User: The target is a DNA-binding protein from Burkholderiaceae.

Target sequence: MTGEAELAARIAQTACQIREWCQRNDYAITIDDCIPERAAARVLGYRSPDALRKQVSDGRNLMNYRLRGNVRHYPVLDVARIIEAGWNRNGK

Starting minibinder: DLEEAKKMFEKMSEEQLQQAKDVLIILLMFYMEKEEHHHNHEVRRIASFLAQLIPIVMNILQRKRNQ

The two are predicted to dock like this:
């Protein structure tokens, strides 16, 4: 299995954990598998949804989002990708 | 349907499950790259479905290997 395939499998597993966490905490998951900004901020460890919003707007966090009303929603797969991309796999 | 897919995977041999896992991972890689370039909601739904299947297959495969 290539390193890219290993990353994809880890992203899929992390996405599963995110979905379970959202269900336990009563965050709605949209039909196209997105979660509201406040849930994404908590999962990613931001101080507030505004901190996440600013980093995404500034291009420092490369996640896609869609608006549902005035609330940004982020794909679970994007949130999982950010989590997995943040690890130093070689220990450096 | 995730429940029907799970029933199907439960009937598969260890060898078939390994092959299914490998194919699903390749498809997920393809659809994640496609979604990045096109930002299509249907592509995202397919990627999400594939991403949900992979842990199911892996869990079943691990359980069968432990028997």
């Amino acid at each position: 299995m290539t390193g890219e395939a290993e990353l994809a499998a880890r992203i899929a597993q992390t996405a599963c954990q995110i979905r379970e966490w959202c269900q336990r905490n009563d965050y709605a998951i949209t039909i196209d598998d997105c979660i509201p900004e406040r849930a994404a901020a908590r999962v990613l460890g931001y101080r507030s949804p505004d901190a996440l919003r600013k980093q995404v707007s500034d291009g420092r966090n490369l996640m896609n989002y869609r608006l549902r009303g005035n609330v940004r929603h982020y794909p679970v797969l994007d949130v999982a990708r950010i989590i997995e991309a943040g690890w130093n796999r070689n220990g450096k | 349907d995730l429940e029907e897919a799970k029933k199907m995977f439960e009937k598969m041999s260890e060898e078939q499950l390994q092959q299914a896992k490998d194919v699903l991972i390749i498809l997920l890689m393809f659809y994640m790259e496609k979604e990045e370039h096109h930002h299509n909601h249907e592509v995202r739904r397919i990627a999400s479905f594939l991403a949900q299947l992979i842990p199911i297959v892996m869990n079943i495969l691990q359980r069968k290997r432990n028997q």

All structures and outcomes here are computed predictions, not experimental measurements.

The first round is p.His41Pro + p.Arg45Met, in binder helix 3. His41 has no steady contact, and Arg45 grazes the target's loop residues Ile31 and Asp32. Is the pair predicted to weaken the interaction?

Model: No, the predicted interaction tightens greatly, making this the current lead. Met45 rests against Ile31 and Asp32, Pro41 brushes Asp32, and binder Arg44 gains target Cys34. Methionine may fit that loop better, though the two mutations share the credit.

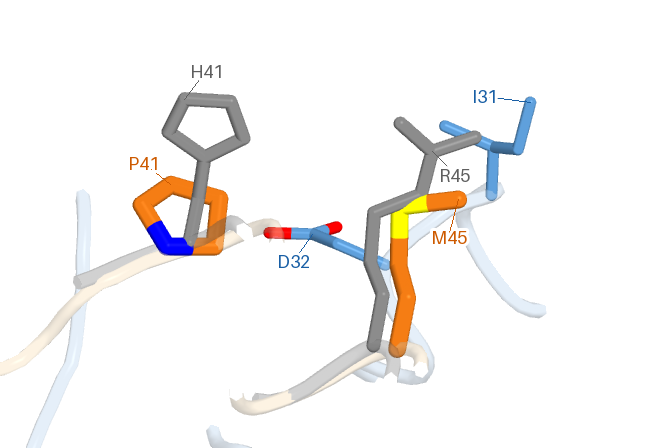
The p.His41Pro + p.Arg45Met sites by target Ile31 and Asp32, with old side chains gray, new ones orange and target residues blue. The close-ups each come from a single predicted structure, whose polar contacts are dashed; the text counts only contacts that most of the models share.

User: Next, p.Met45Glu replaces that methionine against Ile31 and Asp32. What is the predicted effect on binding?

Model: Decline. It is large, and no reliable binding arrangement emerges. Target Asp32 probably repels the added negative charge.

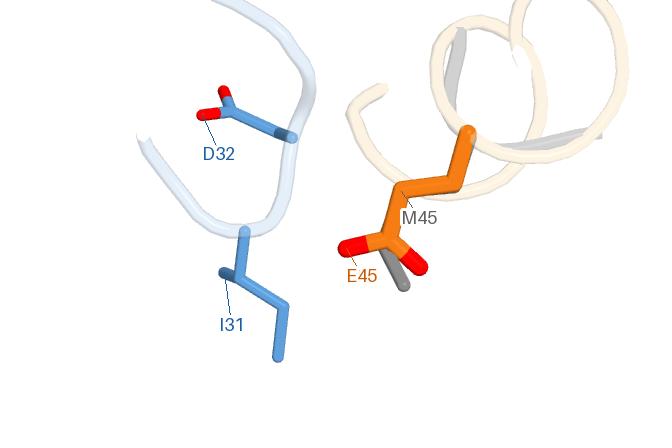
The p.Met45Glu variant laid onto the earlier pose, by target Ile31 and Asp32.

User: Binder Ala51, in helix 3, touches target Ala12. Is p.Ala51Ser a stronger predicted binder than the current lead?

Model: Yes, much stronger in the model, and it takes the lead. Ser51 keeps Ala12 and hydrogen-bonds to target Arg19, while binder Ser48 loses its bond to that arginine and Met45 leaves Ile31. The small hydroxyl seems to add a well-placed bond with little bulk.

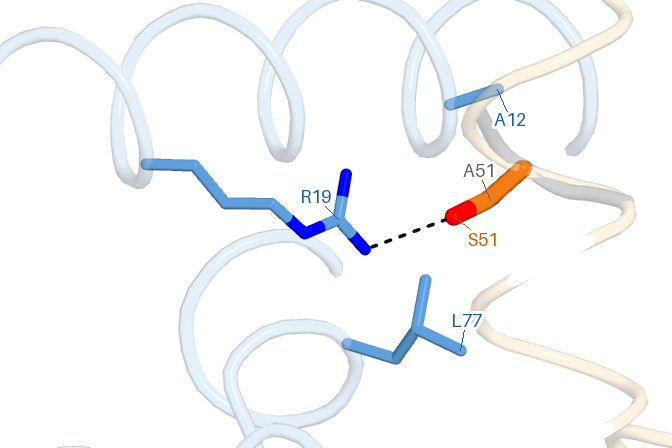
The p.Ala51Ser site with target Ala12, Arg19 and Leu77.

User: Binder Ile25, in helix 2, touches target Ala5, and Pro41 skims Asp32 and Arg66. How would p.Ile25Tyr + p.Pro41Tyr change predicted engagement?

Model: It weakens modelled engagement sharply. Tyr25 spreads over target Ala5, Ala8 and Ala9, and Tyr41 meets Asp32, but binder Met29 loses Ala5 and Met32 moves from Ala8 to Leu77 and Arg81. The rings may shift the binder despite their added contacts.

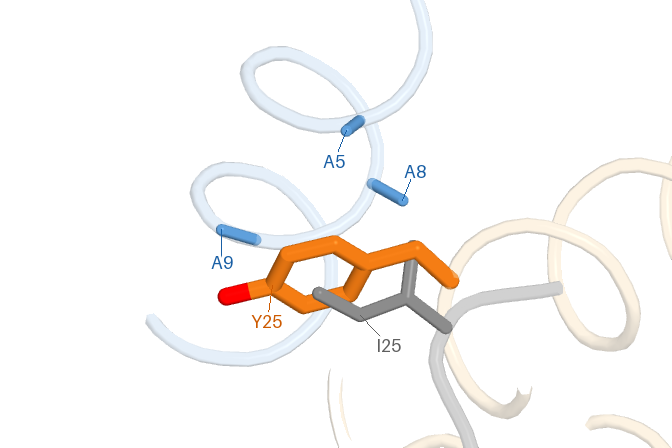
The p.Ile25Tyr site with target Ala5, Ala8 and Ala9.

User: Does p.Ile25Phe + p.Pro55Trp weaken the predicted interaction? Ile25 meets target Ala5, and Pro55, in helix 3, meets Ala12 and Gln13.

Model: Yes, it weakens severely in the prediction, leaving the binder's placement uncertain. Either ring could be too bulky for this close approach to the target's alanine-rich helix.

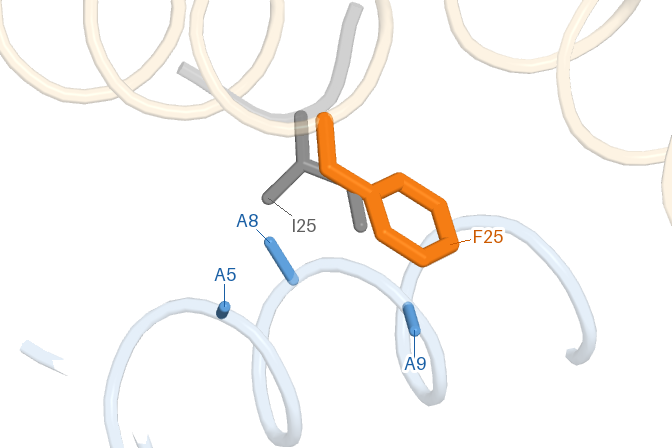
The p.Ile25Phe site with target Ala5, Ala8 and Ala9.

User: Now p.Met29Ile + p.Glu36Arg + p.Gln52Asn. In helix 2, Met29 touches target Glu4 and Ala5, and Glu36 has no lasting partner. In helix 3, Gln52 leans on Arg19. What is the prediction?

Model: Improvement. This becomes the current lead. Ile29 contacts Glu4 and Ala8, Arg36 grazes target Asn64, and Asn52 hydrogen-bonds to Arg19. Binder Met32 also trades Ala8 for Leu77. The new bond plausibly helps, but no mutation is isolated.

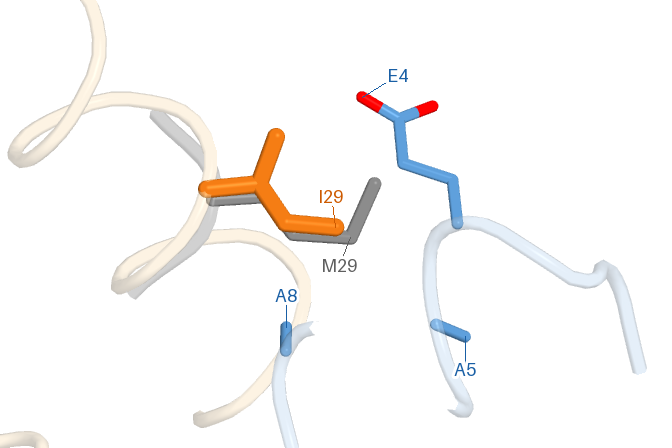
The p.Met29Ile site with target Glu4, Ala5 and Ala8.

User: Pro55 now touches target Ala12, Gln13 and Cys16. Is p.Pro55Val predicted to bind more strongly?

Model: No, predicted binding is about equivalent, so the lead stays. Valine covers the same residues, and binder Ser48 regains its bond to Arg19. Either compact side chain seems to fit.

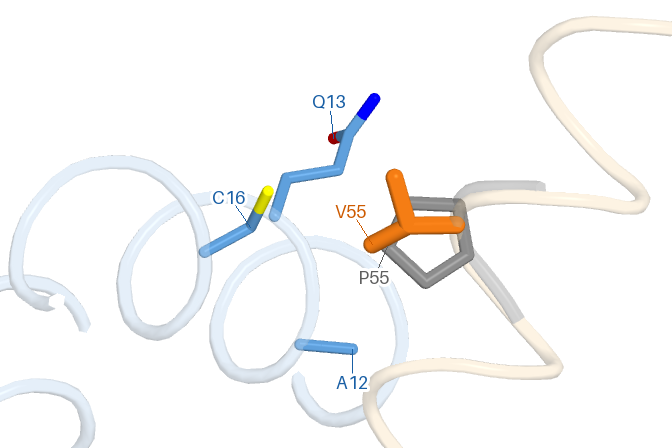
The p.Pro55Val site with target Ala12, Gln13 and Cys16.

User: How would p.Ile29Met + p.Val43Ile + p.Pro55Val change modelled engagement? Ile29 touches target Glu4 and Ala8, Val43 in helix 3 has no steady partner, and Pro55 sits as before.

Model: It leaves predicted engagement essentially unchanged. Met29 and Val55 keep the same partners and Ile43 finds none, as might be expected of conservative swaps.

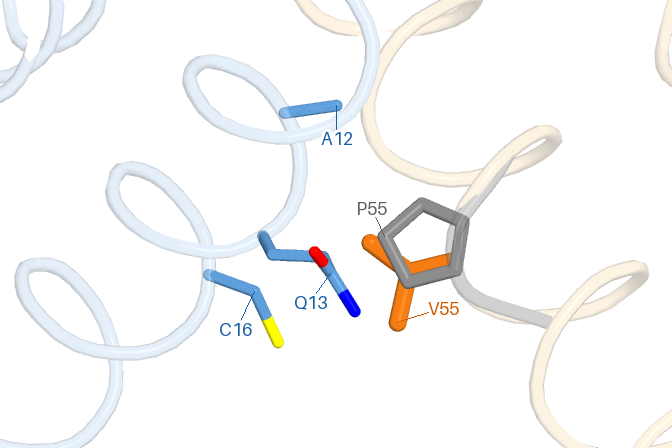
The p.Pro55Val site in the triple variant, with target Ala12, Gln13 and Cys16.

User: Ser51 touches target Ala12 and bonds to Arg19. Is p.Ser51Ala expected to weaken the interaction?

Model: Yes, the predicted loss is large. Ala51 keeps Ala12 but cannot bond to Arg19, and binder Met32 loses Leu77. This mirrors round three and points to the hydroxyl as the important feature.

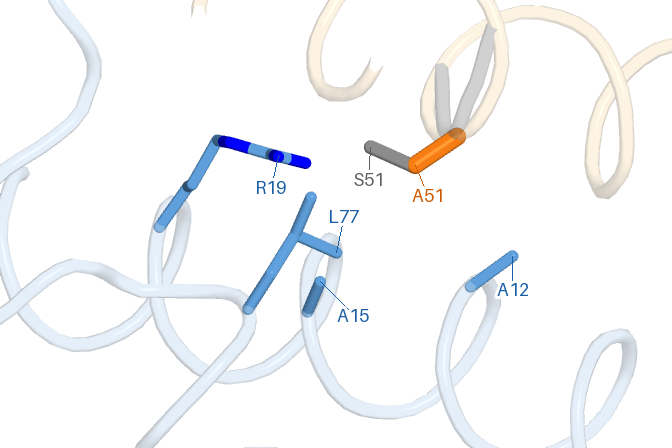
The p.Ser51Ala site with target Ala12, Ala15, Arg19 and Leu77.

User: Binder Met32, in helix 2, lies against target Ile11 and Leu77, and Met45 against Asp32. What verdict describes the prediction for p.Met32Leu + p.Met45Phe?

Model: Decline. Leu32 keeps both partners, but Phe45 holds no steady contact and binder Arg44 loses Cys34. The rigid ring is the likelier cause, though leucine may contribute.

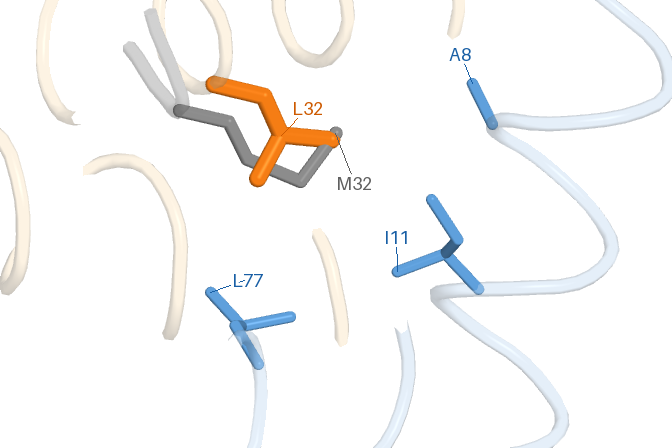
The p.Met32Leu site with target Ala8, Ile11 and Leu77.

User: Binder Ile54, in helix 3, touches target Ala12. Is p.Ile54Val a stronger predicted binder?

Model: No, it is roughly equivalent in the model. Val54 still reaches Ala12, while binder Met32 trades Ile11 for Ala8 and Met58 loses Gln13. Isoleucine's extra carbon appears dispensable.

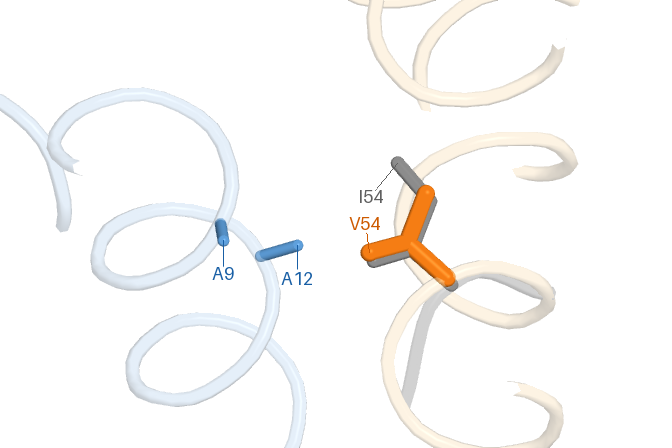
The p.Ile54Val site with target Ala9 and Ala12.

User: His39, in the binder loop between helices 2 and 3, touches and hydrogen-bonds to target Asn64. Pro55 meets Ala12, Gln13 and Cys16. How would p.His39Asn + p.Pro55Val change predicted engagement?

Model: It strengthens modelled engagement, and both mutations enter the current lead. Asn39 stays against Asn64 and bonds to the backbone of target Tyr65, while binder Glu35 and Arg36 gain backbone hydrogen bonds with Asn64. Val55 keeps proline's contacts and was neutral alone, so asparagine probably drives the gain by letting the loops fit together.

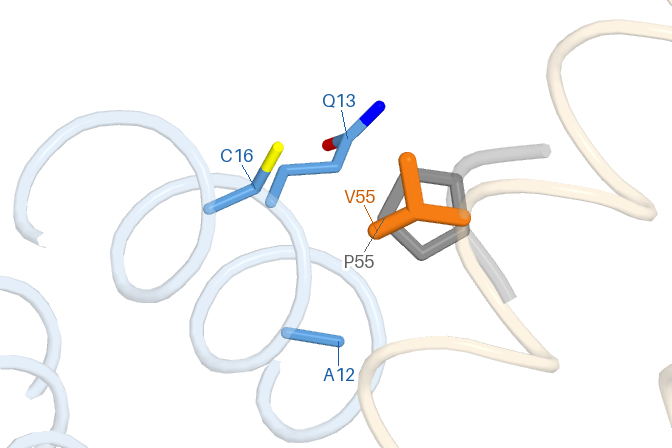
The p.Pro55Val site in the double variant, with target Ala12, Gln13 and Cys16.

User: Does p.Ile29Met + p.Met58Ile weaken the modelled interaction? Ile29 meets target Glu4 and Ala8, and Met58, in helix 3, meets Ala9 and Gln13.

Model: No, the predicted interaction is essentially unaffected. Met29 adds Ala5 and Ile58 gives up Ala9. Both positions seem tolerant of such nonpolar swaps.

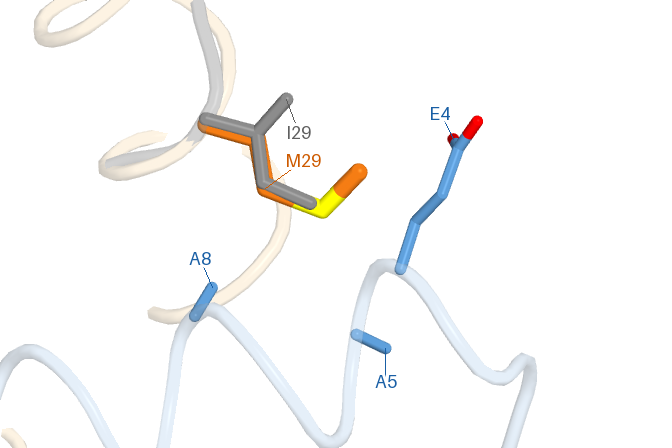
The p.Ile29Met site with target Glu4, Ala5 and Ala8.

User: Next is p.Glu35Asp + p.Met45Lys + p.Met58Ile. Glu35, in helix 2, bonds to target Asn64 through backbone and side chain, and sits near the like-charged Asp78. Met45 touches Ile31 and Asp32, and Met58 touches Ala9 and Gln13. What is the predicted effect?

Model: None. Asp35 keeps only the backbone bond but is no longer close to Asp78, which may compensate. Ile58 retains Gln13, and Lys45 keeps both of methionine's partners, suggesting that a flexible, unbranched chain without negative charge can serve there.

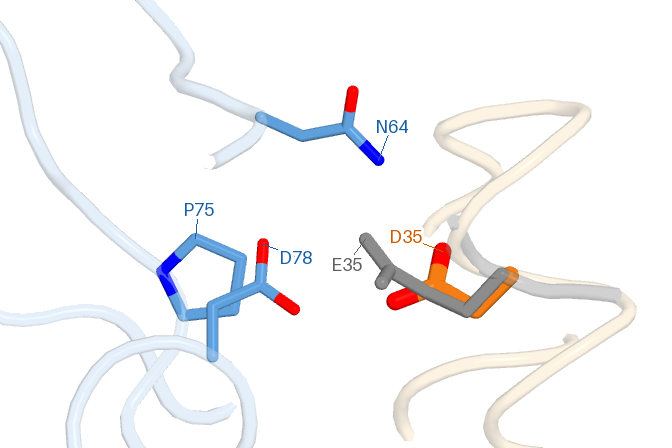
The p.Glu35Asp site with target Asn64, Pro75 and Asp78.

User: Arg44, in helix 3, forms a salt bridge with target Asp32, touches Cys34 and Pro75, and lies near Arg66. Ser51 meets Ala12 and bonds to Arg19. Is p.Arg44Lys + p.Ser51Asp a stronger predicted binder?

Model: No, far weaker in the prediction, with no dependable placement. Lysine may not reproduce arginine's broad contacts, and aspartate may be too large or costly to bury beside Ala12. Either could be responsible.

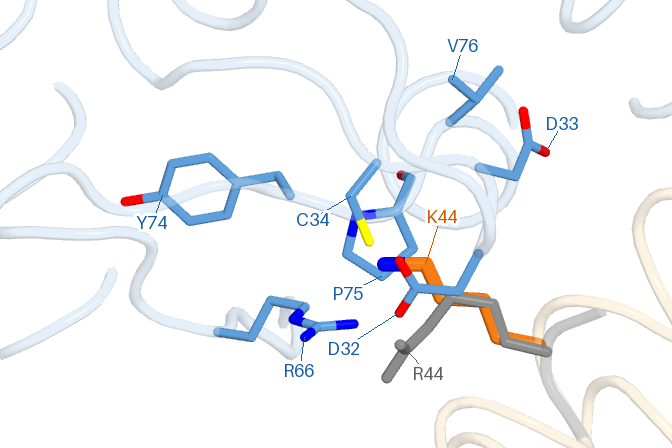
The p.Arg44Lys variant laid onto the earlier pose, near target Asp32, Cys34, Arg66 and Pro75.

User: How would p.Ile29Met + p.Asn39His change predicted engagement? Ile29 touches target Glu4 and Ala8, and Asn39 holds Asn64 and the Tyr65 backbone.

Model: It weakens modelled engagement. Met29 adds Ala5, and His39 bonds to Asn64 instead of Tyr65, while binder Glu35 and Arg36 lose their bonds to Asn64. Since Met29 appears in neutral variants, histidine is the likely cause.

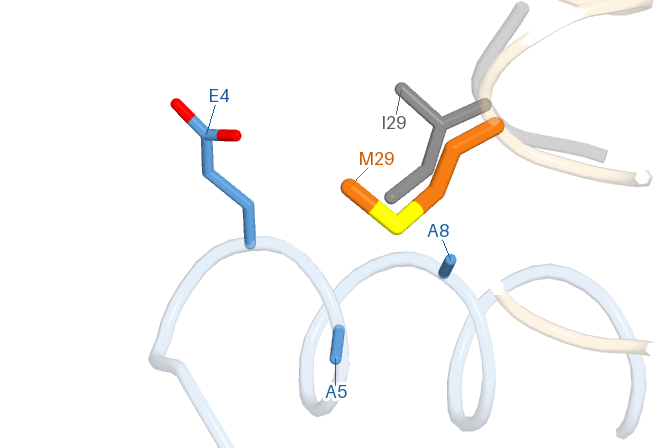
The p.Ile29Met site in this variant, with target Glu4, Ala5 and Ala8.

User: Is p.Glu35Val + p.Asn39Thr + p.Ala47Leu predicted to weaken the interaction? Glu35 and Asn39 bond to the target's Asn64–Tyr65 loop, and Ala47, in helix 3, just reaches Leu77.

Model: Yes, it weakens greatly in the model. Val35 and Thr39 have no steady contacts. Leu47 settles against Leu77, but binder Met32 loses that residue, and Arg44 loses its salt bridge and Cys34. Both the missing loop bonds and crowding by leucine could contribute.

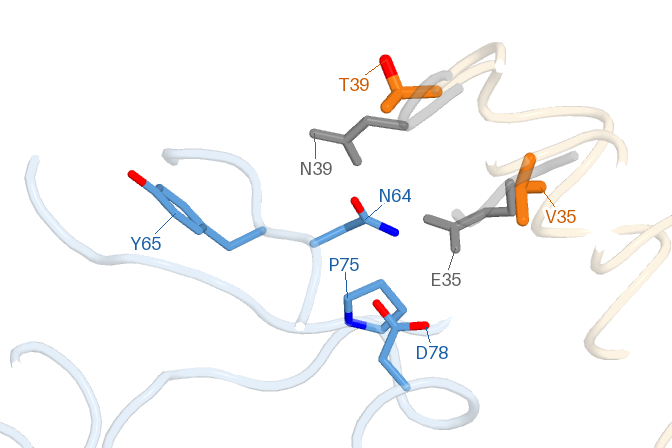
The p.Glu35Val + p.Asn39Thr sites with target Asn64, Tyr65, Pro75 and Asp78.

User: Now p.Asn39Tyr + p.Asn52Asp + p.Met58Leu. Asn39 holds target Asn64 and Tyr65, Asn52 bonds to Arg19, and Met58 touches Ala9 and Gln13. What is the prediction?

Model: Decline. Tyr39 bonds to target Asp32 and Arg66 instead, Asp52 forms a salt bridge with Arg19, and Leu58 keeps only Gln13. Binder Glu35 loses its Asn64 bonds and Met32 loses Leu77. The new polar contacts apparently do not repay these losses.

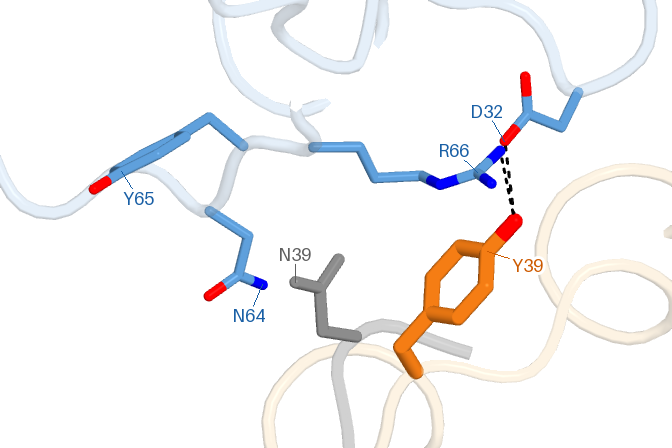
The p.Asn39Tyr site with target Asp32, Asn64, Tyr65 and Arg66.

User: Is p.Ile29Met + p.Glu35Asp + p.Met58Ile a stronger predicted binder? Ile29 meets target Glu4 and Ala8, Glu35 bonds to Asn64 near Asp78, and Met58 meets Ala9 and Gln13.

Model: No, predicted binding is about equivalent. Met29 adds Ala5, Asp35 keeps the backbone bond to Asn64, and Ile58 keeps Gln13. These swaps again seem to preserve what matters.

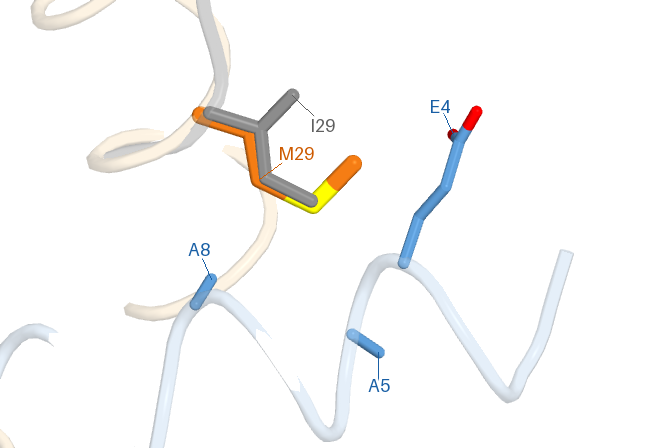
The p.Ile29Met site in the triple variant, with target Glu4, Ala5 and Ala8.

User: Which design comes out best overall?

Model: The lead from round twelve, predicted to bind far better than the start. It carries p.Met29Ile + p.Glu36Arg + p.His39Asn + p.His41Pro + p.Arg45Met + p.Ala51Ser + p.Gln52Asn + p.Pro55Val.

Final sequence: DLEEAKKMFEKMSEEQLQQAKDVLIILLIFYMEKERHHNNPEVRMIASFLSNLIVIVMNILQRKRNQ

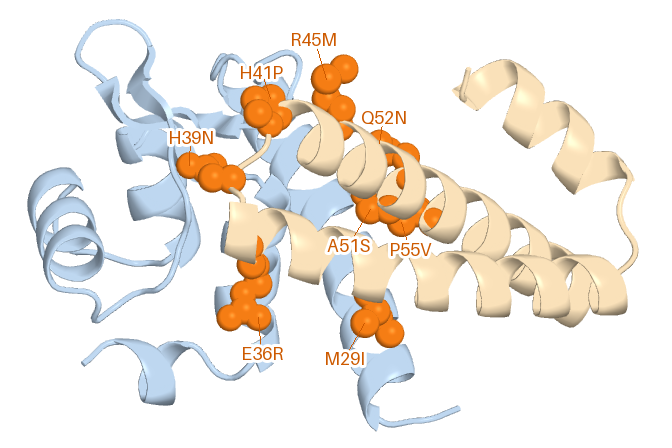
The final complex, with the target pale blue, the binder pale orange and side chains that differ from the start as orange spheres.

User: What does this target want from a binder?

Model: The predictions favor polar anchors around a nonpolar core. The best supported are binder Ser51, bonding to target Arg19 alongside Asn52, and Asn39, bonding to the Tyr65 backbone while positions 35 and 36 hold Asn64. At the target's acidic loop, they favor keeping Arg44 against Asp32, Ser48 against Asp33, and a flexible methionine or lysine at 45, with Pro41 nearby.

The target's alanine-rich helix is best matched by aliphatic side chains at binder positions 25, 29, 54, 55 and 58, with Met32 reaching Ile11 and Leu77. Modest swaps at 29, 54, 55 and 58 make little predicted difference.

The predictions disfavor glutamate at 45, alanine at 51 and replacing Asn39. Variants with aromatic rings at 25, 41, 45 or 55, or with Lys44 and Asp51, also fare worse, although those mutations appear only in combinations.